Interviewer: The target is a bacterial carrier domain-containing protein, possibly just one domain of it.

Target sequence: MLNVEDIEKEVTSIVAEVTELDRDEIWKKRDANFFKELEIDSLLALEILALIEKKFKIQIPEEKLVDITSLTATIDMTKSVLAESGRLQEA

Starting nanobody, numbered sequentially along the chain: QVKLEESGGGSVQAGGSLRLSCAASGHISSSLAMGWFRQVPGKEREGVARIKLSDGSPWYADSVRDRFTISQDNAKNTVYLQMNSLKLEDTAIYYCTLGPPDLPDPSSELVVWGQGTQVTVSS

Predicted complex (target, then binder):
Amino acid sequence: MLNVEDIEKEVTSIVAEVTELDRDEIWKKRDANFFKELEIDSLLALEILALIEKKFKIQIPEEKLVDITSLTATIDMTKSVLAESGRLQEA
Amino acid sequence: QVKLEESGGGSVQAGGSLRLSCAASGHISSSLAMGWFRQVPGKEREGVARIKLSDGSPWYADSVRDRFTISQDNAKNTVYLQMNSLKLEDTAIYYCTLGPPDLPDPSSELVVWGQGTQVTVSS
């Protein structure tokens, strides 16, 4: 079981690592569009996907791939997948 | 880091065959697909074929159905496009793609494109 705060921290850290940007800066821009505002390209976005799958030992379903558009959307998508497998700790 | 390495291509007479290959490096989500688009200069890119990495299910454009076969080698993260019975209109630059399986739009932000491989079919 994983709690929401740990998921947020881990996904934020993955995005910061892949983009080589400061973690606090990425968090401040959590609602910004990856491609249009943060200049994250498809290569980095697919790296983020790969690392999330490895970190949480999940397979992101193809229908949720369209949600990889911002840090917030990516966190929400990750929580959804974990919840569907009974691995999300609810408040 | 994800990278696509393309090979194959070249020139062949109409009715001939060519085989393209594309290898992806790094960890690749099995929810993605690999495949090819092609582009004739001055025209828009068009989808040719793609294969879902999760189960190997293929898709083909109508113009190439029954002549082209896409396949994968999971051990090498590599896909192949066997192009048989080639026609003059198959002449194009062929781009390997990696991205969501349902409909990689050429403008999609989640599609990684290879550098392109020239295929030339002559009479």

All structures and binding outcomes here are computed predictions, not measurements.

The first round is P101->G in the binder's CDR3, where the proline rests against target E62. Is the prediction stronger binding, weaker binding or no change?

Designer: Weaker binding is predicted. G101 and its neighbor D102 gain backbone hydrogen bonds to target E62, but these apparently don't make up for losing the proline's packing and rigidity. The starting design remains the current lead.

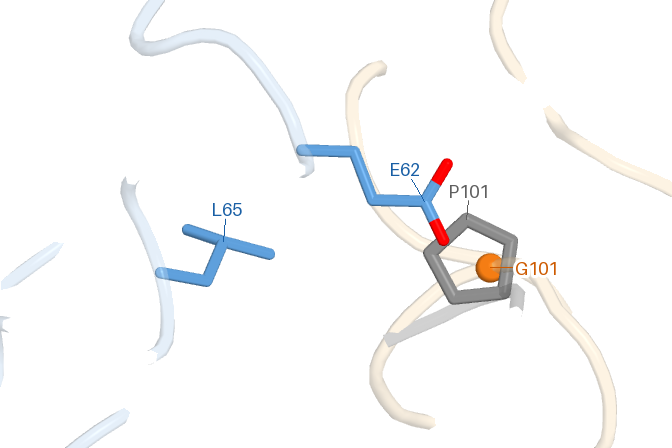
P101->G beside target E62 and L65, with the old side chain gray, the new one orange and target residues blue. Only one of the repeated predictions is pictured each time, with dashes for its possible hydrogen bonds; the text follows the consensus of the predictions, so the two can differ.

Interviewer: Next come H27->D in CDR1 and V111->T in CDR3. H27 lies against target A50 and K54, and V111 makes a backbone hydrogen bond to target S42. Should I worry about binding?

Designer: No, it is predicted to improve, and this becomes the current lead. D27 forms a salt bridge with target K54, while T111 keeps the backbone bond. The charge pair is a plausible cause, though neither mutation is tried alone.

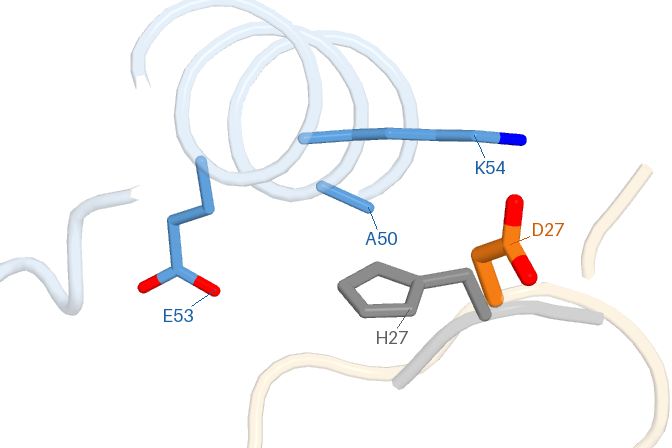
H27->D with target A50, E53 and K54.

Interviewer: Do L32->W and T111->Y tighten or loosen the modelled complex? L32, in CDR1, sits against target L46 and L49, and T111 has that backbone bond to target S42.

Designer: They loosen it greatly, leaving no reliable predicted pose. Either large ring could crowd the interface, so I can't assign the blame.

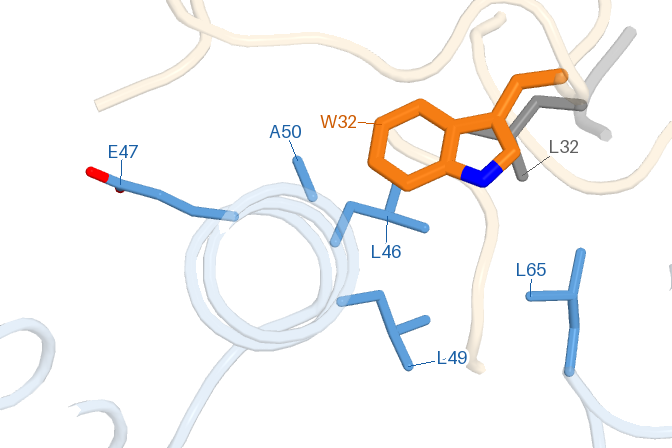
L32->W with target L46, L49 and A50.

Interviewer: How would you classify P101->N with E109->T: enhancing, reducing or neutral? These CDR3 residues contact target E62 and F35, respectively.

Designer: Strongly reducing for predicted affinity. N101 only grazes target E62. T109 still meets target F35, but binder L110 loses its contact with that ring. Packing seems to suffer at both spots.

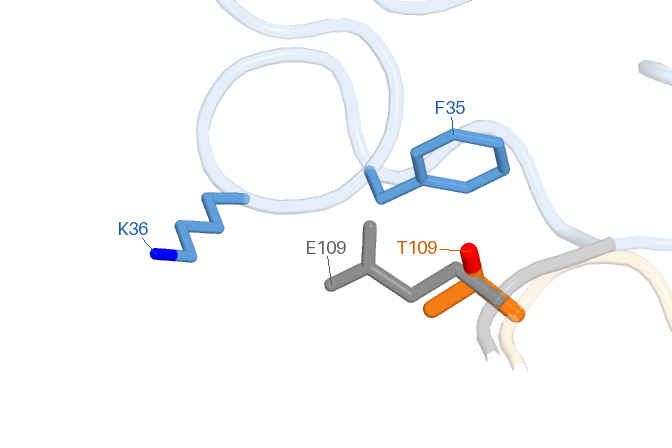
E109->T with target F35 and K36.

Interviewer: S30->R replaces a CDR1 serine that hydrogen bonds to target Q59. Stronger, weaker or unchanged?

Designer: Stronger, in the prediction, so R30 joins D27 and T111 in the current lead. The hydrogen bond is gone and the arginine only brushes target E53 and Q59, so direct contacts don't explain the gain. Longer-range attraction to the acidic target is one possibility.

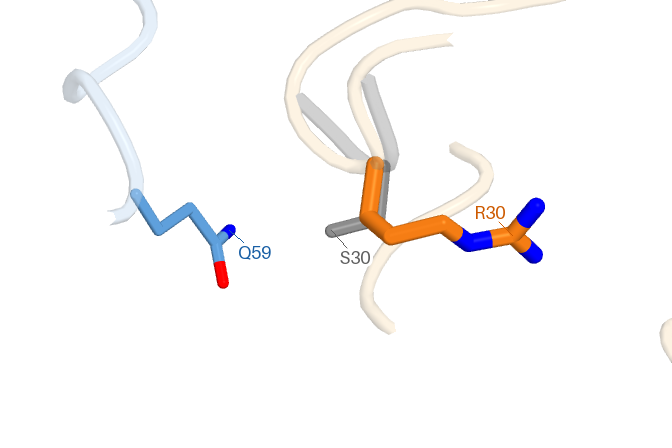
S30->R with target Q59.

Interviewer: Might L98->F with V112->I hurt binding? Both are in CDR3 and touch target L46, and V112 also reaches target S42 and L43.

Designer: Yes, predicted binding is much worse. Both new residues keep those contacts, binder Q1 picks up target L43, and binder E109 gains a backbone hydrogen bond to target S42. However, binder L32 loses target L46 and binder L110 loses target F35. The added bulk may push neighbors out of place.

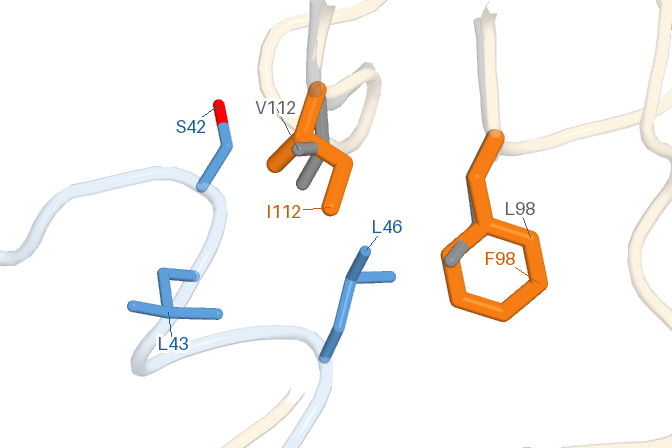
V112->I and L98->F with target S42, L43 and L46.

Interviewer: Is the model tighter or looser with L32->D and L110->M? L32 covers target L46 and L49, while L110, in CDR3, covers target F35 and L65.

Designer: Far looser. The nanobody adopts a different pose, and neither new residue holds a steady contact. Burying aspartate against leucines should be costly, although the methionine may contribute too.

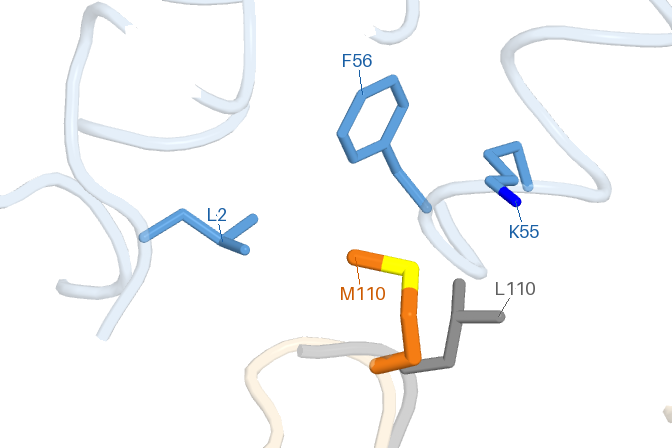
L110->M with target L2, K55 and F56, the earlier binder overlaid on the variant's pose.

Interviewer: Classify S29->W with E109->Y. S29, in CDR1, nestles against target L49 and hydrogen bonds to target E53. E109 leans on target F35.

Designer: Predicted affinity is sharply reduced, and no pose can be trusted. Tryptophan probably can't fit the serine's space or reproduce its bond, but the tyrosine's share is unknown.

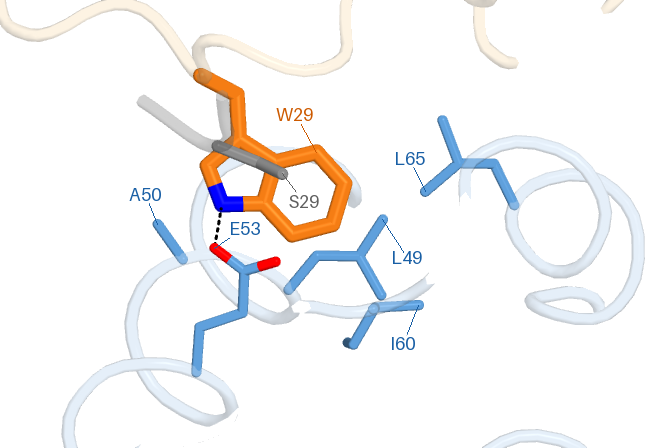
S29->W with target L49, A50 and E53.

Interviewer: Which bin does L98->N fall into: stronger, weaker or no change? The leucine packs against target L46.

Designer: Much weaker predicted binding, with no dependable pose. A polar amide is likely a poor partner for that leucine. Since the variant containing F98 also suffers, size may matter along with hydrophobicity.

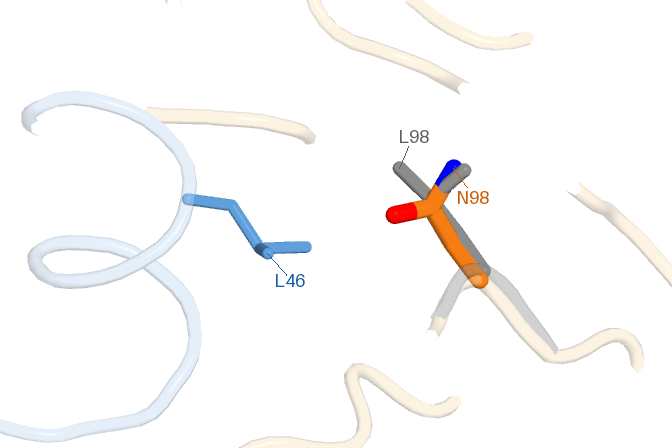
L98->N with target L46, the variant overlaid on the earlier design's pose.

Interviewer: Should S29->D concern me? Again, the serine touches target L49 and bonds to target E53.

Designer: Yes, binding is predicted to worsen severely, and the model settles on no convincing pose. Aspartate would replace a small hydrogen bond donor with a negative charge beside target E53, so repulsion is likely. The aspartate at binder position 27 faces a lysine instead.

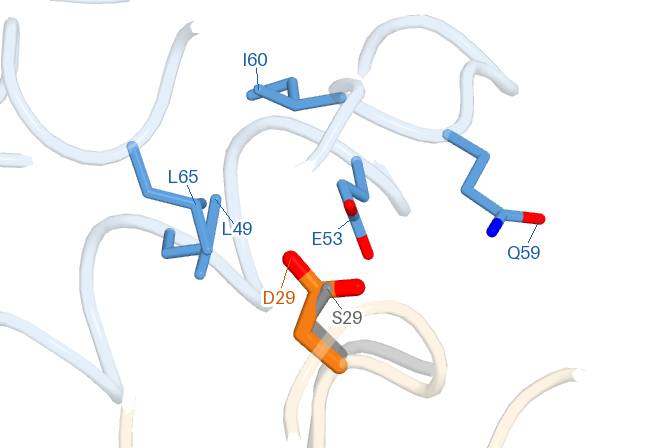
S29->D with target L49, E53 and Q59, the variant overlaid on the earlier design's pose.

Interviewer: K52, in CDR2, forms a salt bridge with target E62. Does K52->R tighten or loosen the complex?

Designer: Neither; predicted binding is about the same. Arginine preserves the salt bridge, suggesting that either positive side chain serves. The current lead keeps K52.

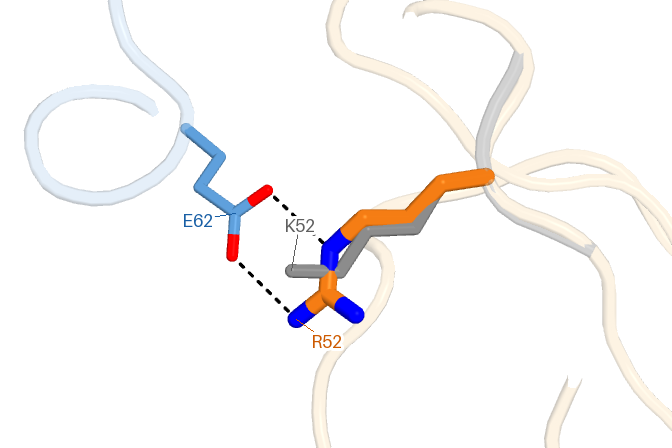
K52->R with target E62.

Interviewer: Are S29->T and L110->F together enhancing, reducing or neutral? S29 contacts target L49 and E53, and L110 contacts target F35 and L65.

Designer: Heavily reducing, by prediction, with no credible pose. Both preserve the general chemistry while adding volume, which suggests that at least one site has little spare room.

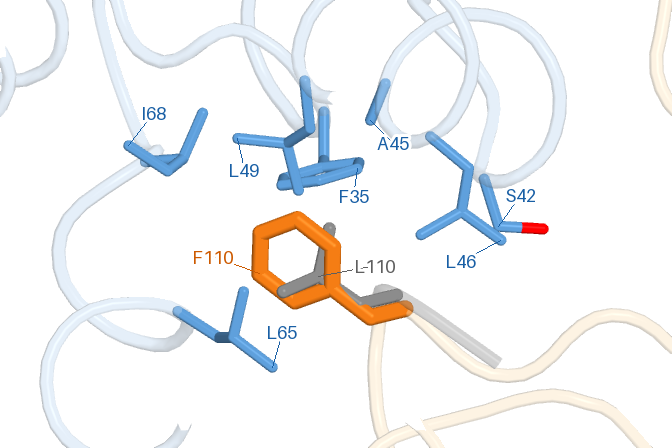
L110->F with target F35, L46 and L65.

Interviewer: Now S31->I with L32->A, both in CDR1. S31 hydrogen bonds to target Q59 and the backbone of target I60, while L32 packs against target L46 and L49. Stronger, weaker or unchanged?

Designer: Far weaker in the model, which finds no reliable arrangement. Isoleucine lacks the hydroxyl for those bonds, and alanine would cover little of the leucines. Either loss might be enough.

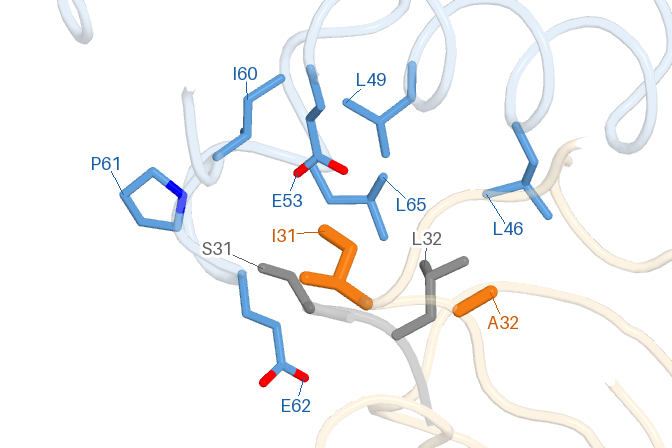
S31->I and L32->A with target L46, L49 and I60.

Interviewer: Is L32->R alone a risk to binding, given the leucine's contacts with target L46 and L49?

Designer: Yes, predicted binding drops steeply and the pose is unresolved. This isolates position 32, where a long, charged side chain probably suits the hydrophobic patch poorly. The paired variants with W, D and A are also consistent with a need for a leucine-sized nonpolar residue.

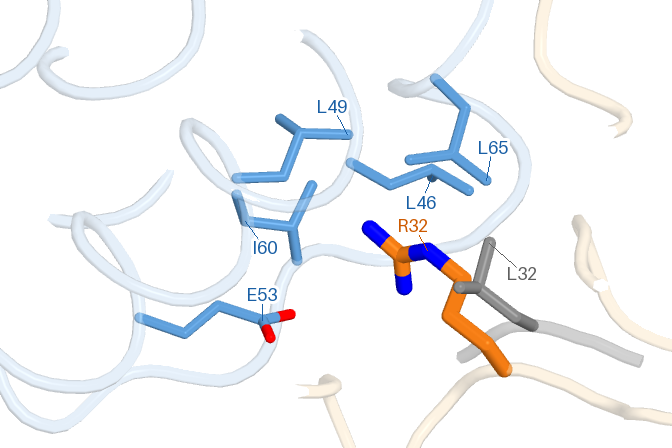
L32->R with target L46, L49 and E53.

Interviewer: T111 bonds to target S42 through its backbone. Does T111->N tighten or loosen things?

Designer: It loosens the modelled complex. N111 retains the bond, so the contacts offer no explanation. Threonine and the original valine both branch close to the backbone, unlike asparagine or tyrosine, and that may help hold the chain's shape.

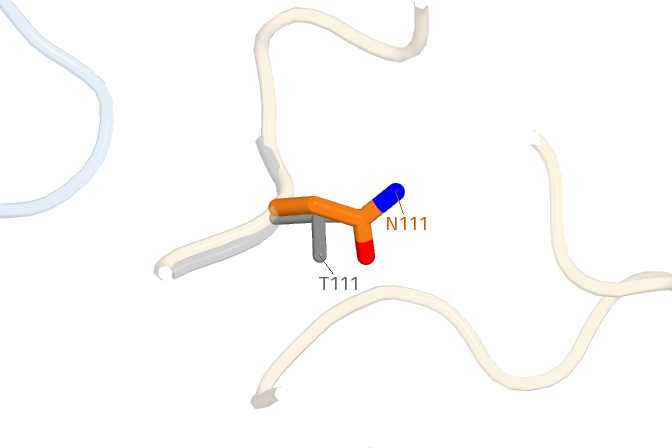
T111->N, with no target residue near enough to be drawn.

Interviewer: How do you classify E109->I, where the glutamate lies against target F35?

Designer: Strongly reducing for predicted affinity. I109 still packs against target F35, and target E47 even gains a contact with binder Q1 and a backbone hydrogen bond with binder V2. None of that explains the drop. Perhaps the glutamate's charge or reach matters, which would also fit the variants containing T109 and Y109.

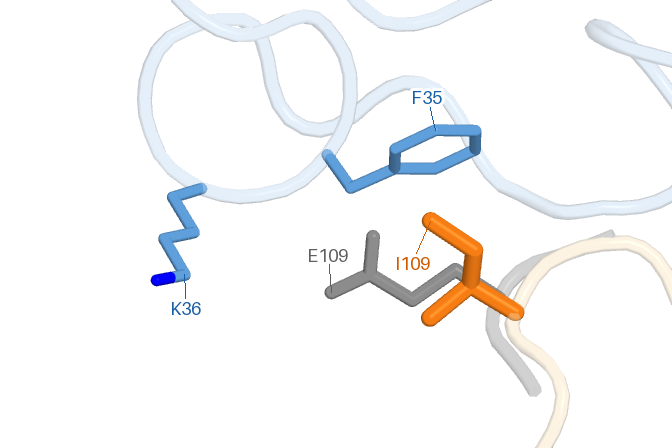
E109->I with target F35 and K36.

Interviewer: Sort R30->L with P100->A. R30 skims target E53 and Q59, while P100, in CDR3, rests on target L65.

Designer: Weaker predicted binding. L30 stays at the fringe, and A100 hardly reaches target L65, though binder Q1 gains a contact with target L43. The cost could come from the lost charge, the lost proline or both.

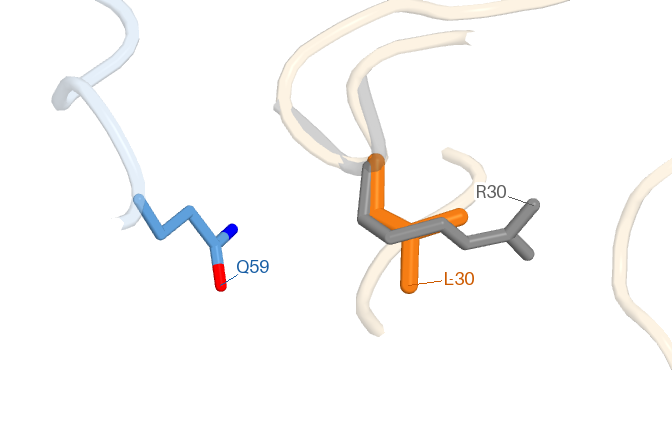
R30->L with target Q59.

Interviewer: K52->S changes the lysine paired with target E62. Should I be worried?

Designer: Yes, binding is predicted to worsen. The short, neutral serine makes no lasting target contact. Since arginine is tolerated, a positive charge that reaches target E62 seems to be what counts.

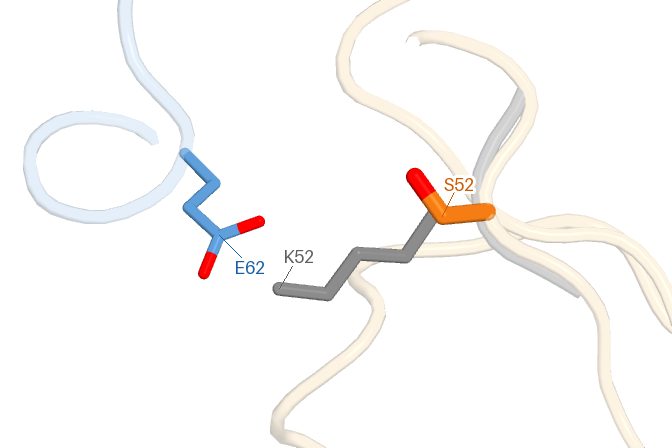
K52->S with target E62.

Interviewer: Which design comes out best overall?

Designer: The one carrying H27->D, S30->R and V111->T. It has a confidently modelled interface and is predicted to bind better than the start.

Its sequence is: QVKLEESGGGSVQAGGSLRLSCAASGDISRSLAMGWFRQVPGKEREGVARIKLSDGSPWYADSVRDRFTISQDNAKNTVYLQMNSLKLEDTAIYYCTLGPPDLPDPSSELTVWGQGTQVTVSS

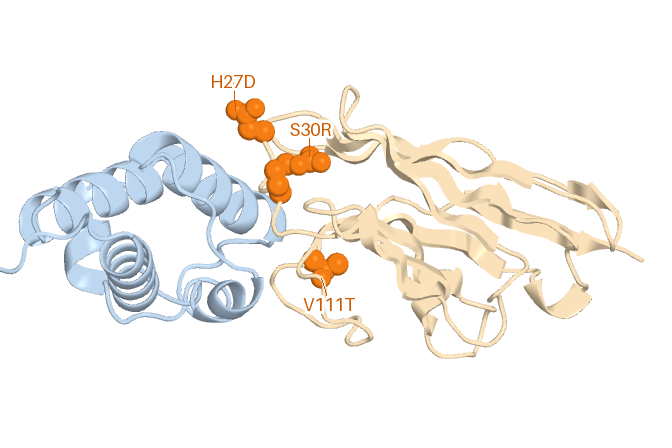
The whole final complex, with the target pale blue, the binder pale orange and the side chains that differ from the start as orange spheres.

Interviewer: So what does this target want from a binder?

Designer: The predictions favor a closely fitted hydrophobic center. Binder L32, L98 and V112 gather around target L46, with L32 also covering L49 and V112 covering L43. Binder L110 and P100 meet target L65, and L110 and E109 meet target F35. Single mutations most clearly support keeping L32, L98 and E109.

Around that center, they favor small hydrogen bonding residues: binder S29 for target E53 and, on less direct evidence, S31 for target Q59 and I60. They also favor complementary charges, with lysine or arginine at binder position 52 facing target E62, and probably aspartate at 27 facing target K54. Arginine at 30, proline at 101 and threonine at 111 are preferred for less certain reasons.

The changes to avoid, by these predictions, are charged or polar groups on the leucine patch, a negative charge at binder position 29 and, probably, extra bulk in the center. New contacts alone are a poor guide, since several variants gain them while predicted binding falls.